Student: Which surface of the target, an antibiotic biosynthesis monooxygenase from an unclassified Streptomyces, does this 81-residue minibinder cover?

Target: MPVTVVARWVAGEGHGDTIEKLLADITERSLAEPGCLAYSGYRAAGSDLEFVLIEEYADAGALERHQASDHYRDLVLGEVVPLLAERHVGRYTALRAA

Starting binder: HNFYHDPKAAKRKIKRIKEFLDREEEEADEDGLELVKALKKAEKKTAKLIEKYIESGDEEDEKALEKAIDVLFELMRIFLQ

Structure prediction before any mutation:
Amino acid sequence: MPVTVVARWVAGEGHGDTIEKLLADITERSLAEPGCLAYSGYRAAGSDLEFVLIEEYADAGALERHQASDHYRDLVLGEVVPLLAERHVGRYTALRAA
Amino acid sequence: HNFYHDPKAAKRKIKRIKEFLDREEEEADEDGLELVKALKKAEKKTAKLIEKYIESGDEEDEKALEKAIDVLFELMRIFLQ
Repeated sequence: MPVTVVARWVAGEGHGDTIEKLLADITERSLAEPGCLAYSGYRAAGSDLEFVLIEEYADAGALERHQASDHYRDLVLGEVVPLLAERHVGRYTALRAA
Repeated sequence: HNFYHDPKAAKRKIKRIKEFLDREEEEADEDGLELVKALKKAEKKTAKLIEKYIESGDEEDEKALEKAIDVLFELMRIFLQ
């Protein structure tokens, strides 16, 4: 069952451009994972500090492997998270169209 | 990948993690505080081992640092879930 992740990151003051650069690297490495089906980051039109990530994984195991990856540890946990003022992450499954 | 290969950069990143944990400690509720304290202890150990490895360059100190970093990031992964 595919898993969708929607994350909202708000950078601390002065860190928006750094977060954007890190997110580009994270995106490239995440898309190289066999089980990562989509990984897209967006910077808010109304705030230079706010980002939304929309990610898709083939199943729960693929998401677990993403969170265990070297780039997740080194870039997300090691560089991004300490620069964030806020973070919210949700897991979702797609609703079927009628 | 760059966390182990550039000790000076690792030192700066660990300092940022310390500042993050200090903020989390101020905001932690009863349930979160014990985990934040464990994280701060792991961060302190990692910081000391970075300094030791920078000074020595020894393989033994590098291995000790790698283990401390693994512990710190596993605890961070748990904390952020």

Tutor: Mainly a helical stretch, where the target's greasy L77, V81, P82 and L83 lie among the charged R73, D74 and E79. The binder's first and third helices rest against it. All structures and binding effects here are predictions, and none has been measured. Each trial makes one swap in the template, meaning the best design so far.

Student: The binder's F79, in helix 3, has no steady target contact. Does F79V bind more tightly or more loosely than the starting design?

Tutor: Neither; it is predicted to bind about as well. Valine makes no lasting contact either, so the ring seems dispensable.

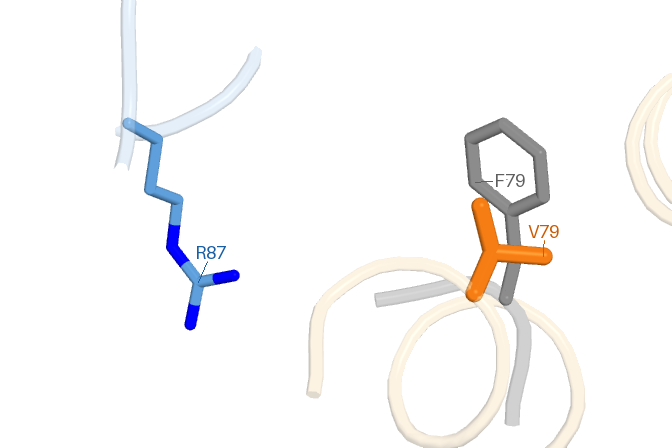
F79V near the target's R87, with the old side chain gray, the new one orange and target residues blue. Dashes in these pictures mark polar contacts in a single prediction; the description keeps to bonds found in a majority of the models.

Student: In helix 1, the binder's R16 lies against the target's P82 and L83. How does R16Q affect the bound state?

Tutor: Its predicted stability is essentially unaltered. Glutamine only grazes the target's G78, P82 and L83, which suggests that arginine's packing contributes little on balance.

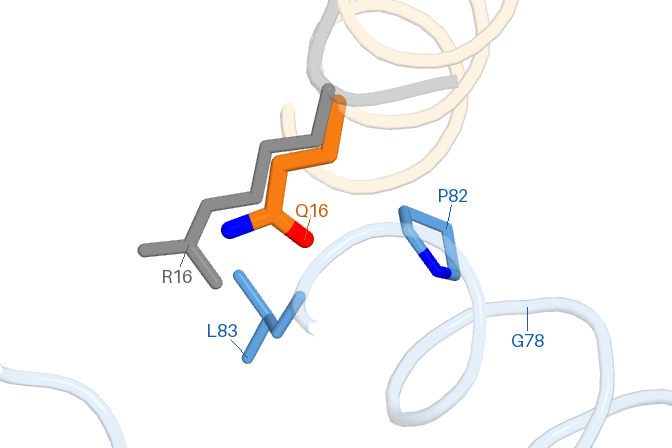
R16Q beside the target's G78, P82 and L83.

Student: The binder's F73, in helix 3, rests on the target's R73, L77 and G78. Would F73E make the binder better?

Tutor: Probably not; it looks far worse, and no reliable pose emerges, so the new contacts are unknown. Glutamate might pair with the target's arginine in principle, but it is presumably a poor substitute for a ring covering leucine and glycine.

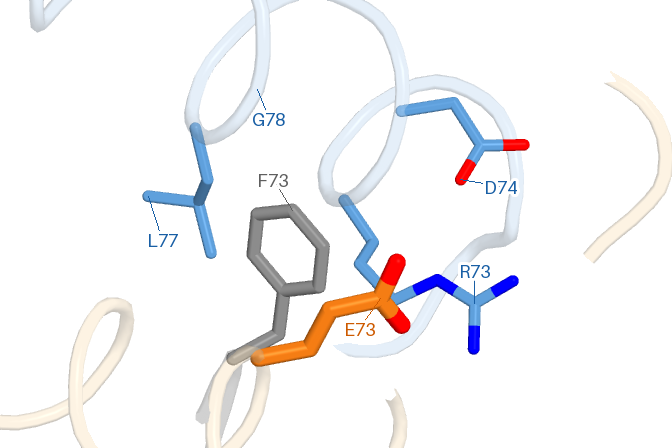
F73E laid onto the template's pose, with the target's R73, D74, L77 and G78.

Student: The binder's F20, in helix 1, covers the target's V81 and P82. Is binding tighter or looser with F20W?

Tutor: Much tighter, the prediction says. Tryptophan meets the same two residues, and its broader ring probably buries more of their nonpolar surface. Proline often stacks well against aromatic rings. The swap enters the template.

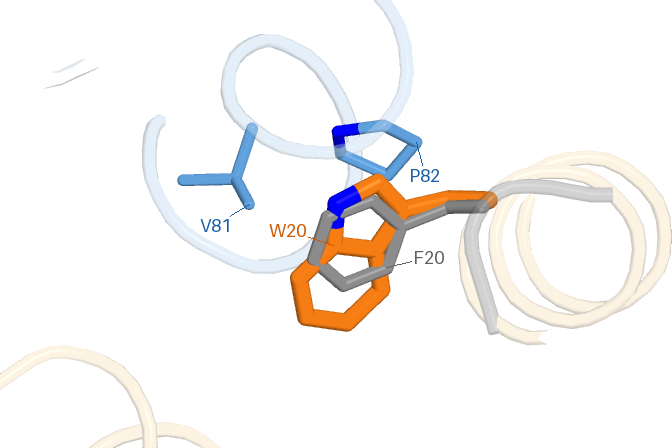
F20W with the target's V81 and P82.

Student: The binder's N2, in the opening loop, just brushes the target's D74. What does N2A do to the bound state?

Tutor: It is predicted to stabilise it, and the swap is kept. Alanine also only brushes that aspartate, so the contacts don't explain the gain.

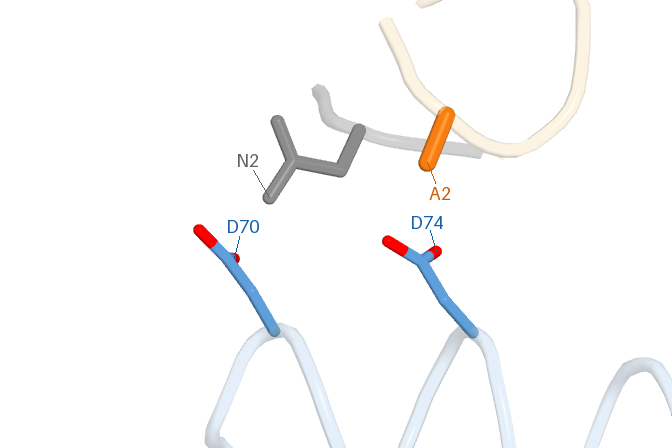
N2A near the target's D70 and D74.

Student: Would F73Y, replacing the binder's ring on the target's R73, L77 and G78, be an improvement?

Tutor: Probably not; it looks unchanged. Tyrosine covers the same three residues. Set beside the glutamate result, this suggests that the ring is what matters and an added hydroxyl is merely tolerated. The template keeps phenylalanine.

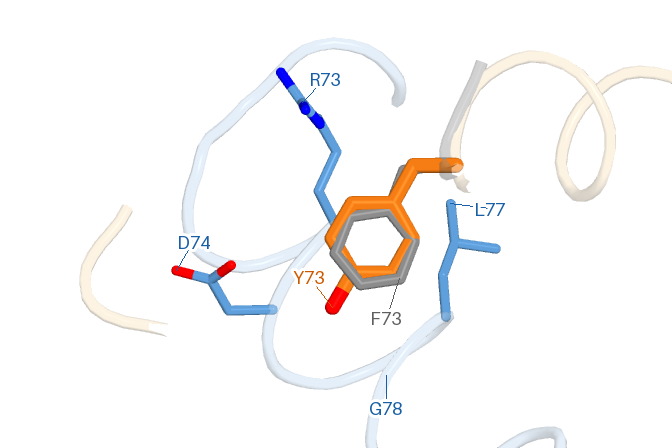
F73Y among the target's R73, D74, L77 and G78.

Student: The binder's M76, in helix 3, leans on the target's L77. Does M76Q tighten or loosen binding?

Tutor: Predicted binding is much looser. Glutamine still lies against the target's L77 and adds a hydrogen bond to its backbone, while the binder's A2 settles on the target's D74. Those additions apparently cannot make up for losing methionine's nonpolar fit. An amide must shed water to enter an interface, and one hydrogen bond may not repay that cost.

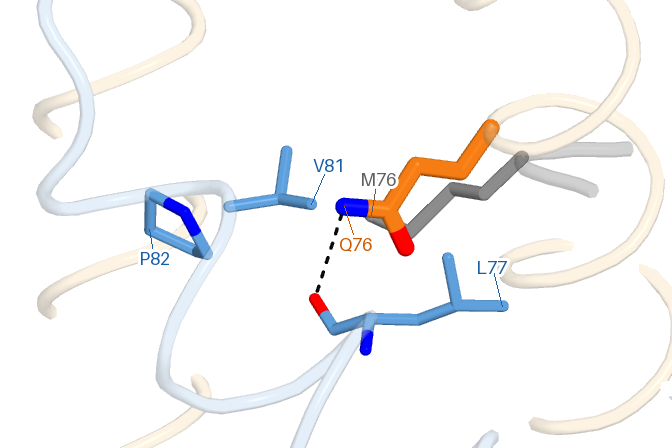
M76Q with the target's L77, V81 and P82.

Student: In the current template, the binder's R16 rests on the target's L83. What is the impact of R16N on the bound state?

Tutor: The modelled complex is stabilised, so asparagine carries forward. It touches the target's P82 and L83 only lightly. Glutamine, which is longer, made no difference, so a shorter side chain may suit this spot. That remains a guess, because glutamine was tried before W20 and A2 joined the binder.

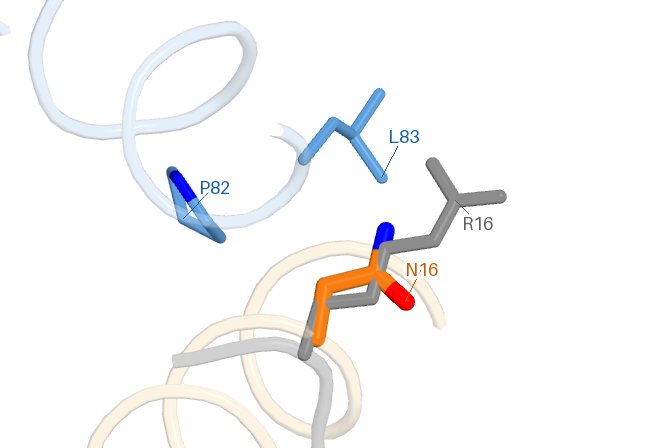
R16N beside the target's P82 and L83.

Student: The binder's R77, in helix 3, hydrogen-bonds to the backbone of the target's Q67 and lies against its L77. Would R77N help?

Tutor: Probably not; it looks about the same. Asparagine only skims the target's Q67, Y72 and L77, while the binder's K13 gains a salt bridge to the target's D74. Either arginine's contacts are worth little or that bridge offsets their loss.

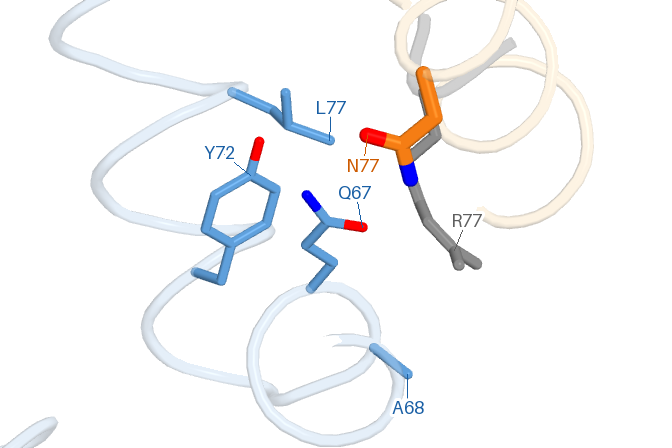
R77N near the target's Q67, A68, Y72 and L77.

Student: And if R77F replaces that same arginine, with its hold on the target's Q67 and L77, is binding tighter or looser?

Tutor: Tighter than the template, as computed. Phenylalanine settles against the target's Q67 and Y72. A ring next to tyrosine plausibly buries surface that neither arginine nor asparagine covers well. The template takes this swap.

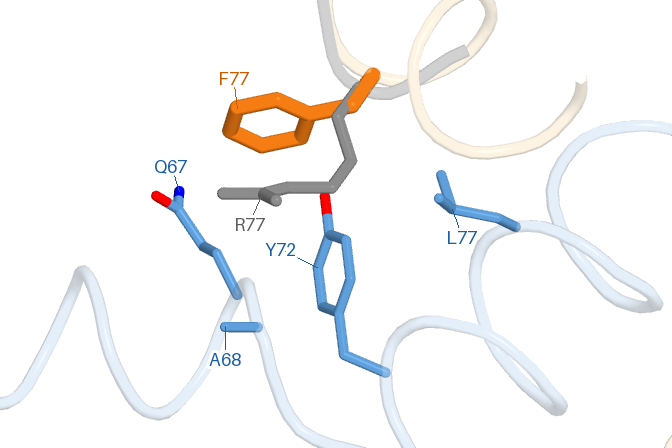
R77F with the target's Q67, A68, Y72 and L77.

Student: The binder's I69, in helix 3, hardly reaches the target's R73. How does the bound state respond to I69L?

Tutor: No real change is predicted. Leucine has no steady target contact, and the salt bridge from the binder's K13 to the target's E79 disappears. Neither contact seems decisive.

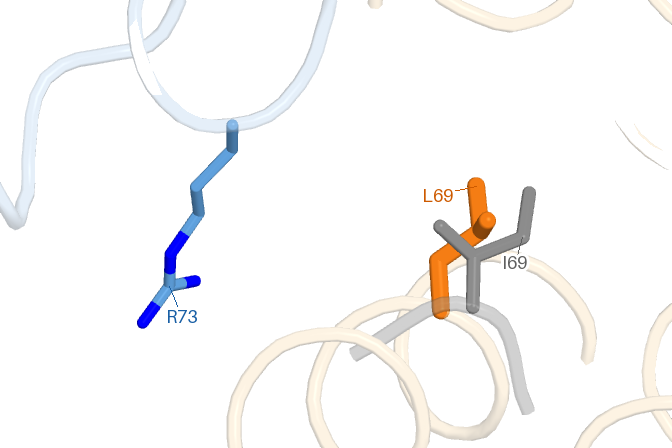
I69L near the target's R73.

Student: The binder's D58 sits in a loop, without a lasting target contact. Would D58S improve the design?

Tutor: Probably not; it looks unchanged. Serine also stays clear of the target, and either polar residue should be comfortable in a loop.

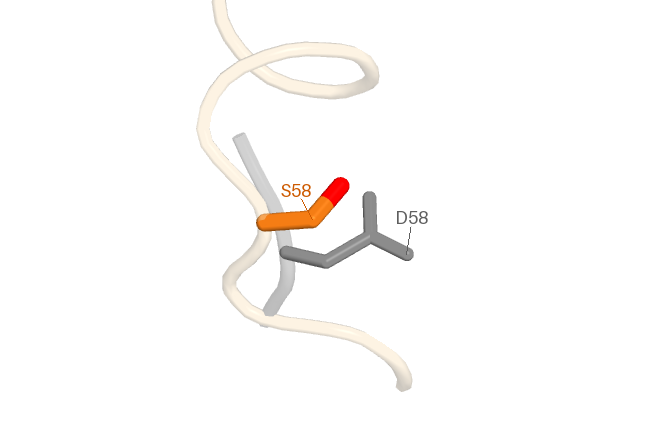
D58S, with no target residue close enough to draw.

Student: The binder's E26, in helix 1, makes no steady contact with the target. Is E26K a tighter or looser binder?

Tutor: Neither; its expected affinity is about the same. Lysine finds no partner on the target, which probably explains why reversing the charge matters so little.

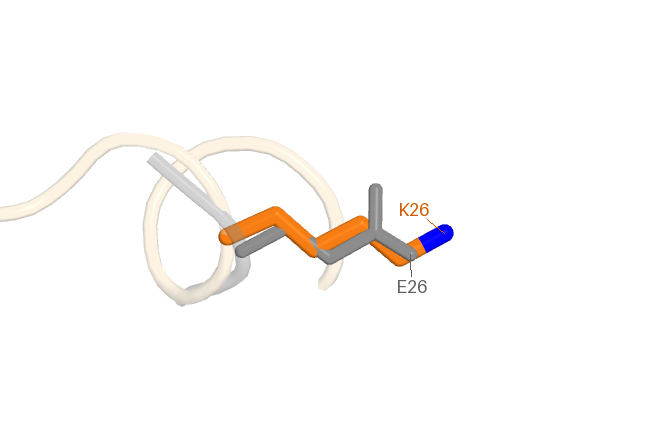
E26K, with no target residue within drawing range.

Student: The binder's K45, in helix 2, also lacks a target contact. How would you characterise the effect of K45E on the bound state?

Tutor: It is effectively unaltered in the prediction. Glutamate is likewise away from the target, so this position seems to accept either charge.

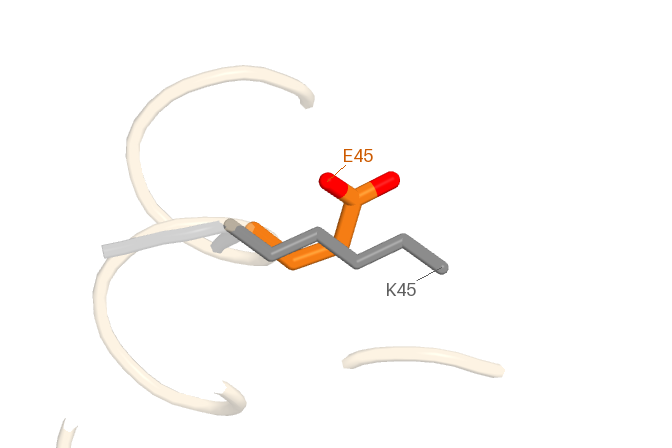
K45E, too far from the target for any of its residues to appear.

Student: The binder's I17, in helix 1, presses on the target's P82. Would I17N make a better binder?

Tutor: Probably not; it looks far worse, with no trustworthy pose to read contacts from. A small polar amide likely fails to cover proline as isoleucine does. Asparagine is also a poor helix former and could disturb the binder's own packing.

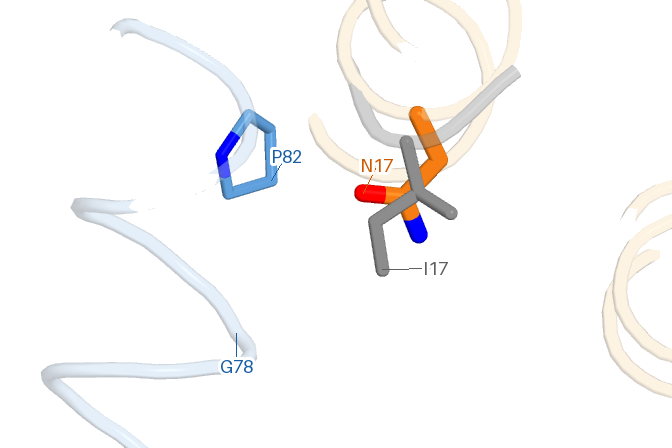
I17N laid onto the template's pose, with the target's G78 and P82.

Student: The binder's R12, in helix 1, forms a salt bridge with the target's E79. Does R12Q strengthen or weaken binding?

Tutor: It is predicted to strengthen it, and the swap joins the template. Glutamine has no steady target contact, but the binder's F3 now rests on the target's G78. Exposed salt bridges often contribute little because water competes for both charges, so the new packing may be worth more.

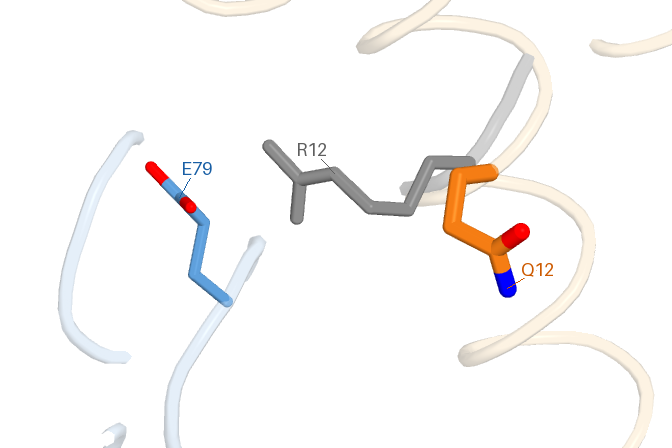
R12Q near the target's E79.

Student: The binder's L80, at the end of helix 3, nestles against the target's V81 and R87, and its backbone hydrogen-bonds to that arginine. What does L80D do to the bound state?

Tutor: The modelled complex is strongly destabilised. Aspartate forms a salt bridge with the target's R87, hydrogen-bonds to its Y72 and touches its L77, as does the binder's F77. But the contact with the target's V81 is gone, and the binder's F3 and F73 leave the target's G78 and L77, respectively. The new polar bonds apparently cannot replace the lost packing.

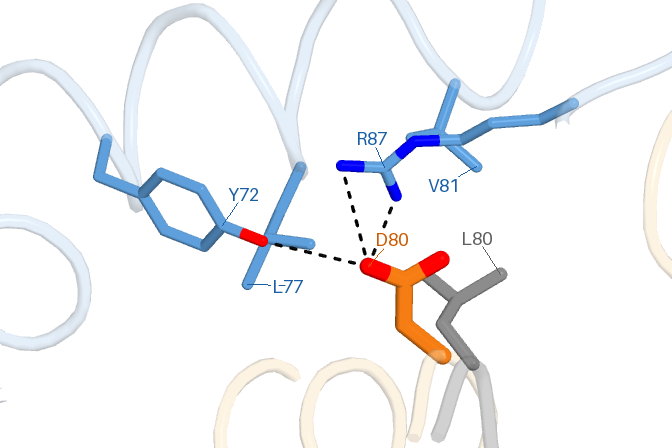
L80D among the target's Y72, L77, V81 and R87.

Student: Would L80A, trimming that leucine on the target's V81 and R87, make the binder better?

Tutor: Probably not; it looks far worse. The backbone hydrogen bond to the target's R87 survives, but the side-chain packing vanishes, and the binder's F3 again leaves the target's G78. Since uncharged alanine suffers too, the likely common cause is the loss of leucine's nonpolar bulk.

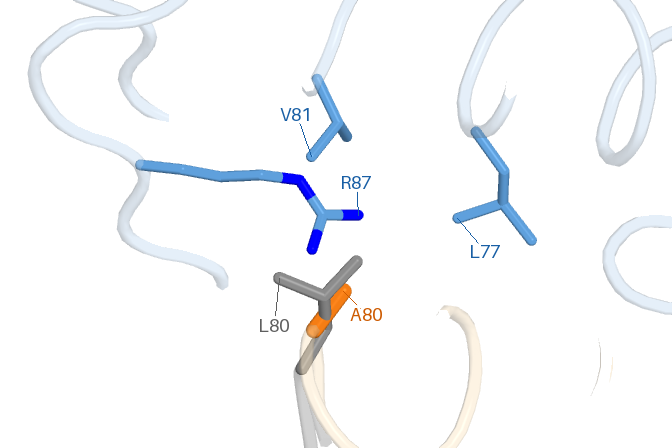
L80A with the target's L77, V81 and R87.

Student: Does M76L, changing the binder's methionine on the target's L77, give tighter or looser binding?

Tutor: Much looser, according to the prediction. Leucine scarcely reaches the target's L77, and the binder's F73 loses its contact there too, although the binder's F3 gains one with the target's D74. Glutamine has roughly the reach but is polar, while leucine is greasy but shorter and branched. The site seems to need methionine's combination of length, flexibility and nonpolar character.

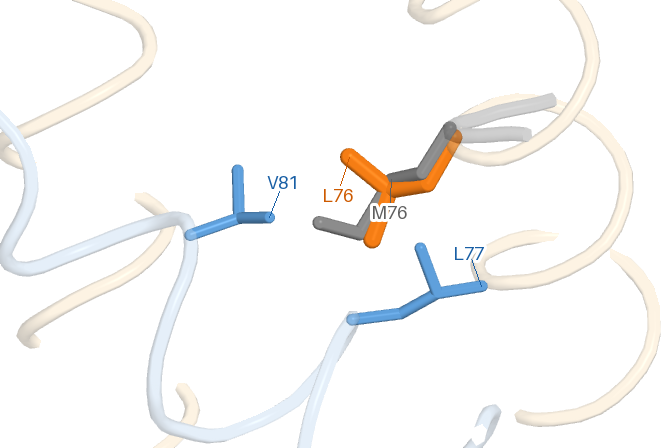
M76L beside the target's L77 and V81.

Student: Which design comes out best overall?

Tutor: The template carrying N2A, R12Q, R16N, F20W and R77F. It is predicted to bind far better than the starting design, and its modelled interface is confident.

Final binder: HAFYHDPKAAKQKIKNIKEWLDREEEEADEDGLELVKALKKAEKKTAKLIEKYIESGDEEDEKALEKAIDVLFELMFIFLQ

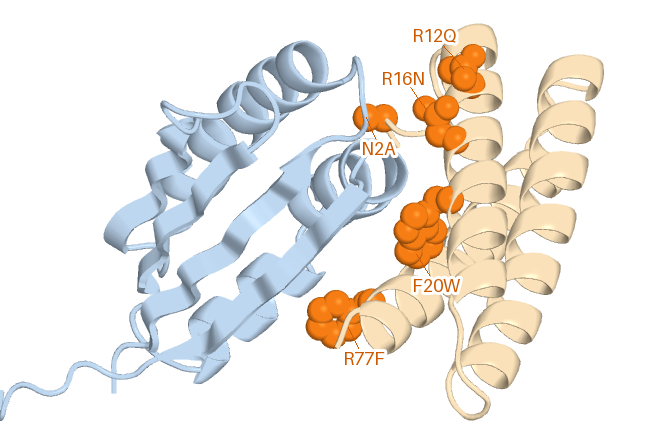
The final complex, with the target pale blue, the binder pale orange and the side chains that differ from the start as orange spheres.

Student: So what does this target want from a binder?

Tutor: The predictions favor close nonpolar cover of the target's L77, G78, V81 and P82. In helix 1 of the binder, that means isoleucine at 17 and tryptophan at 20, both on the proline. In helix 3, it means phenylalanine or tyrosine at 73, methionine at 76 and a bulky nonpolar residue such as leucine at 80. Phenylalanine at 77 extends the cover to the target's Q67 and Y72.

Around the edge, they favor alanine at binder position 2, glutamine at 12 and asparagine at 16, for less certain reasons. The final model also has salt bridges from the binder's K13 and D70 to the target's E79 and R73, and hydrogen bonds from the binder's H1 and R23 to the target's D74 and P82 backbone, though no swap tests those four binder residues directly. Binder positions 26, 45, 58, 69 and 79 appear tolerant.

The predictions argue against small polar or charged replacements at binder positions 17, 73 and 80, against glutamine or leucine at 76, and against trimming 80 to alanine. At these central positions, a new hydrogen bond or salt bridge looks like a poor trade for a well-fitted nonpolar side chain.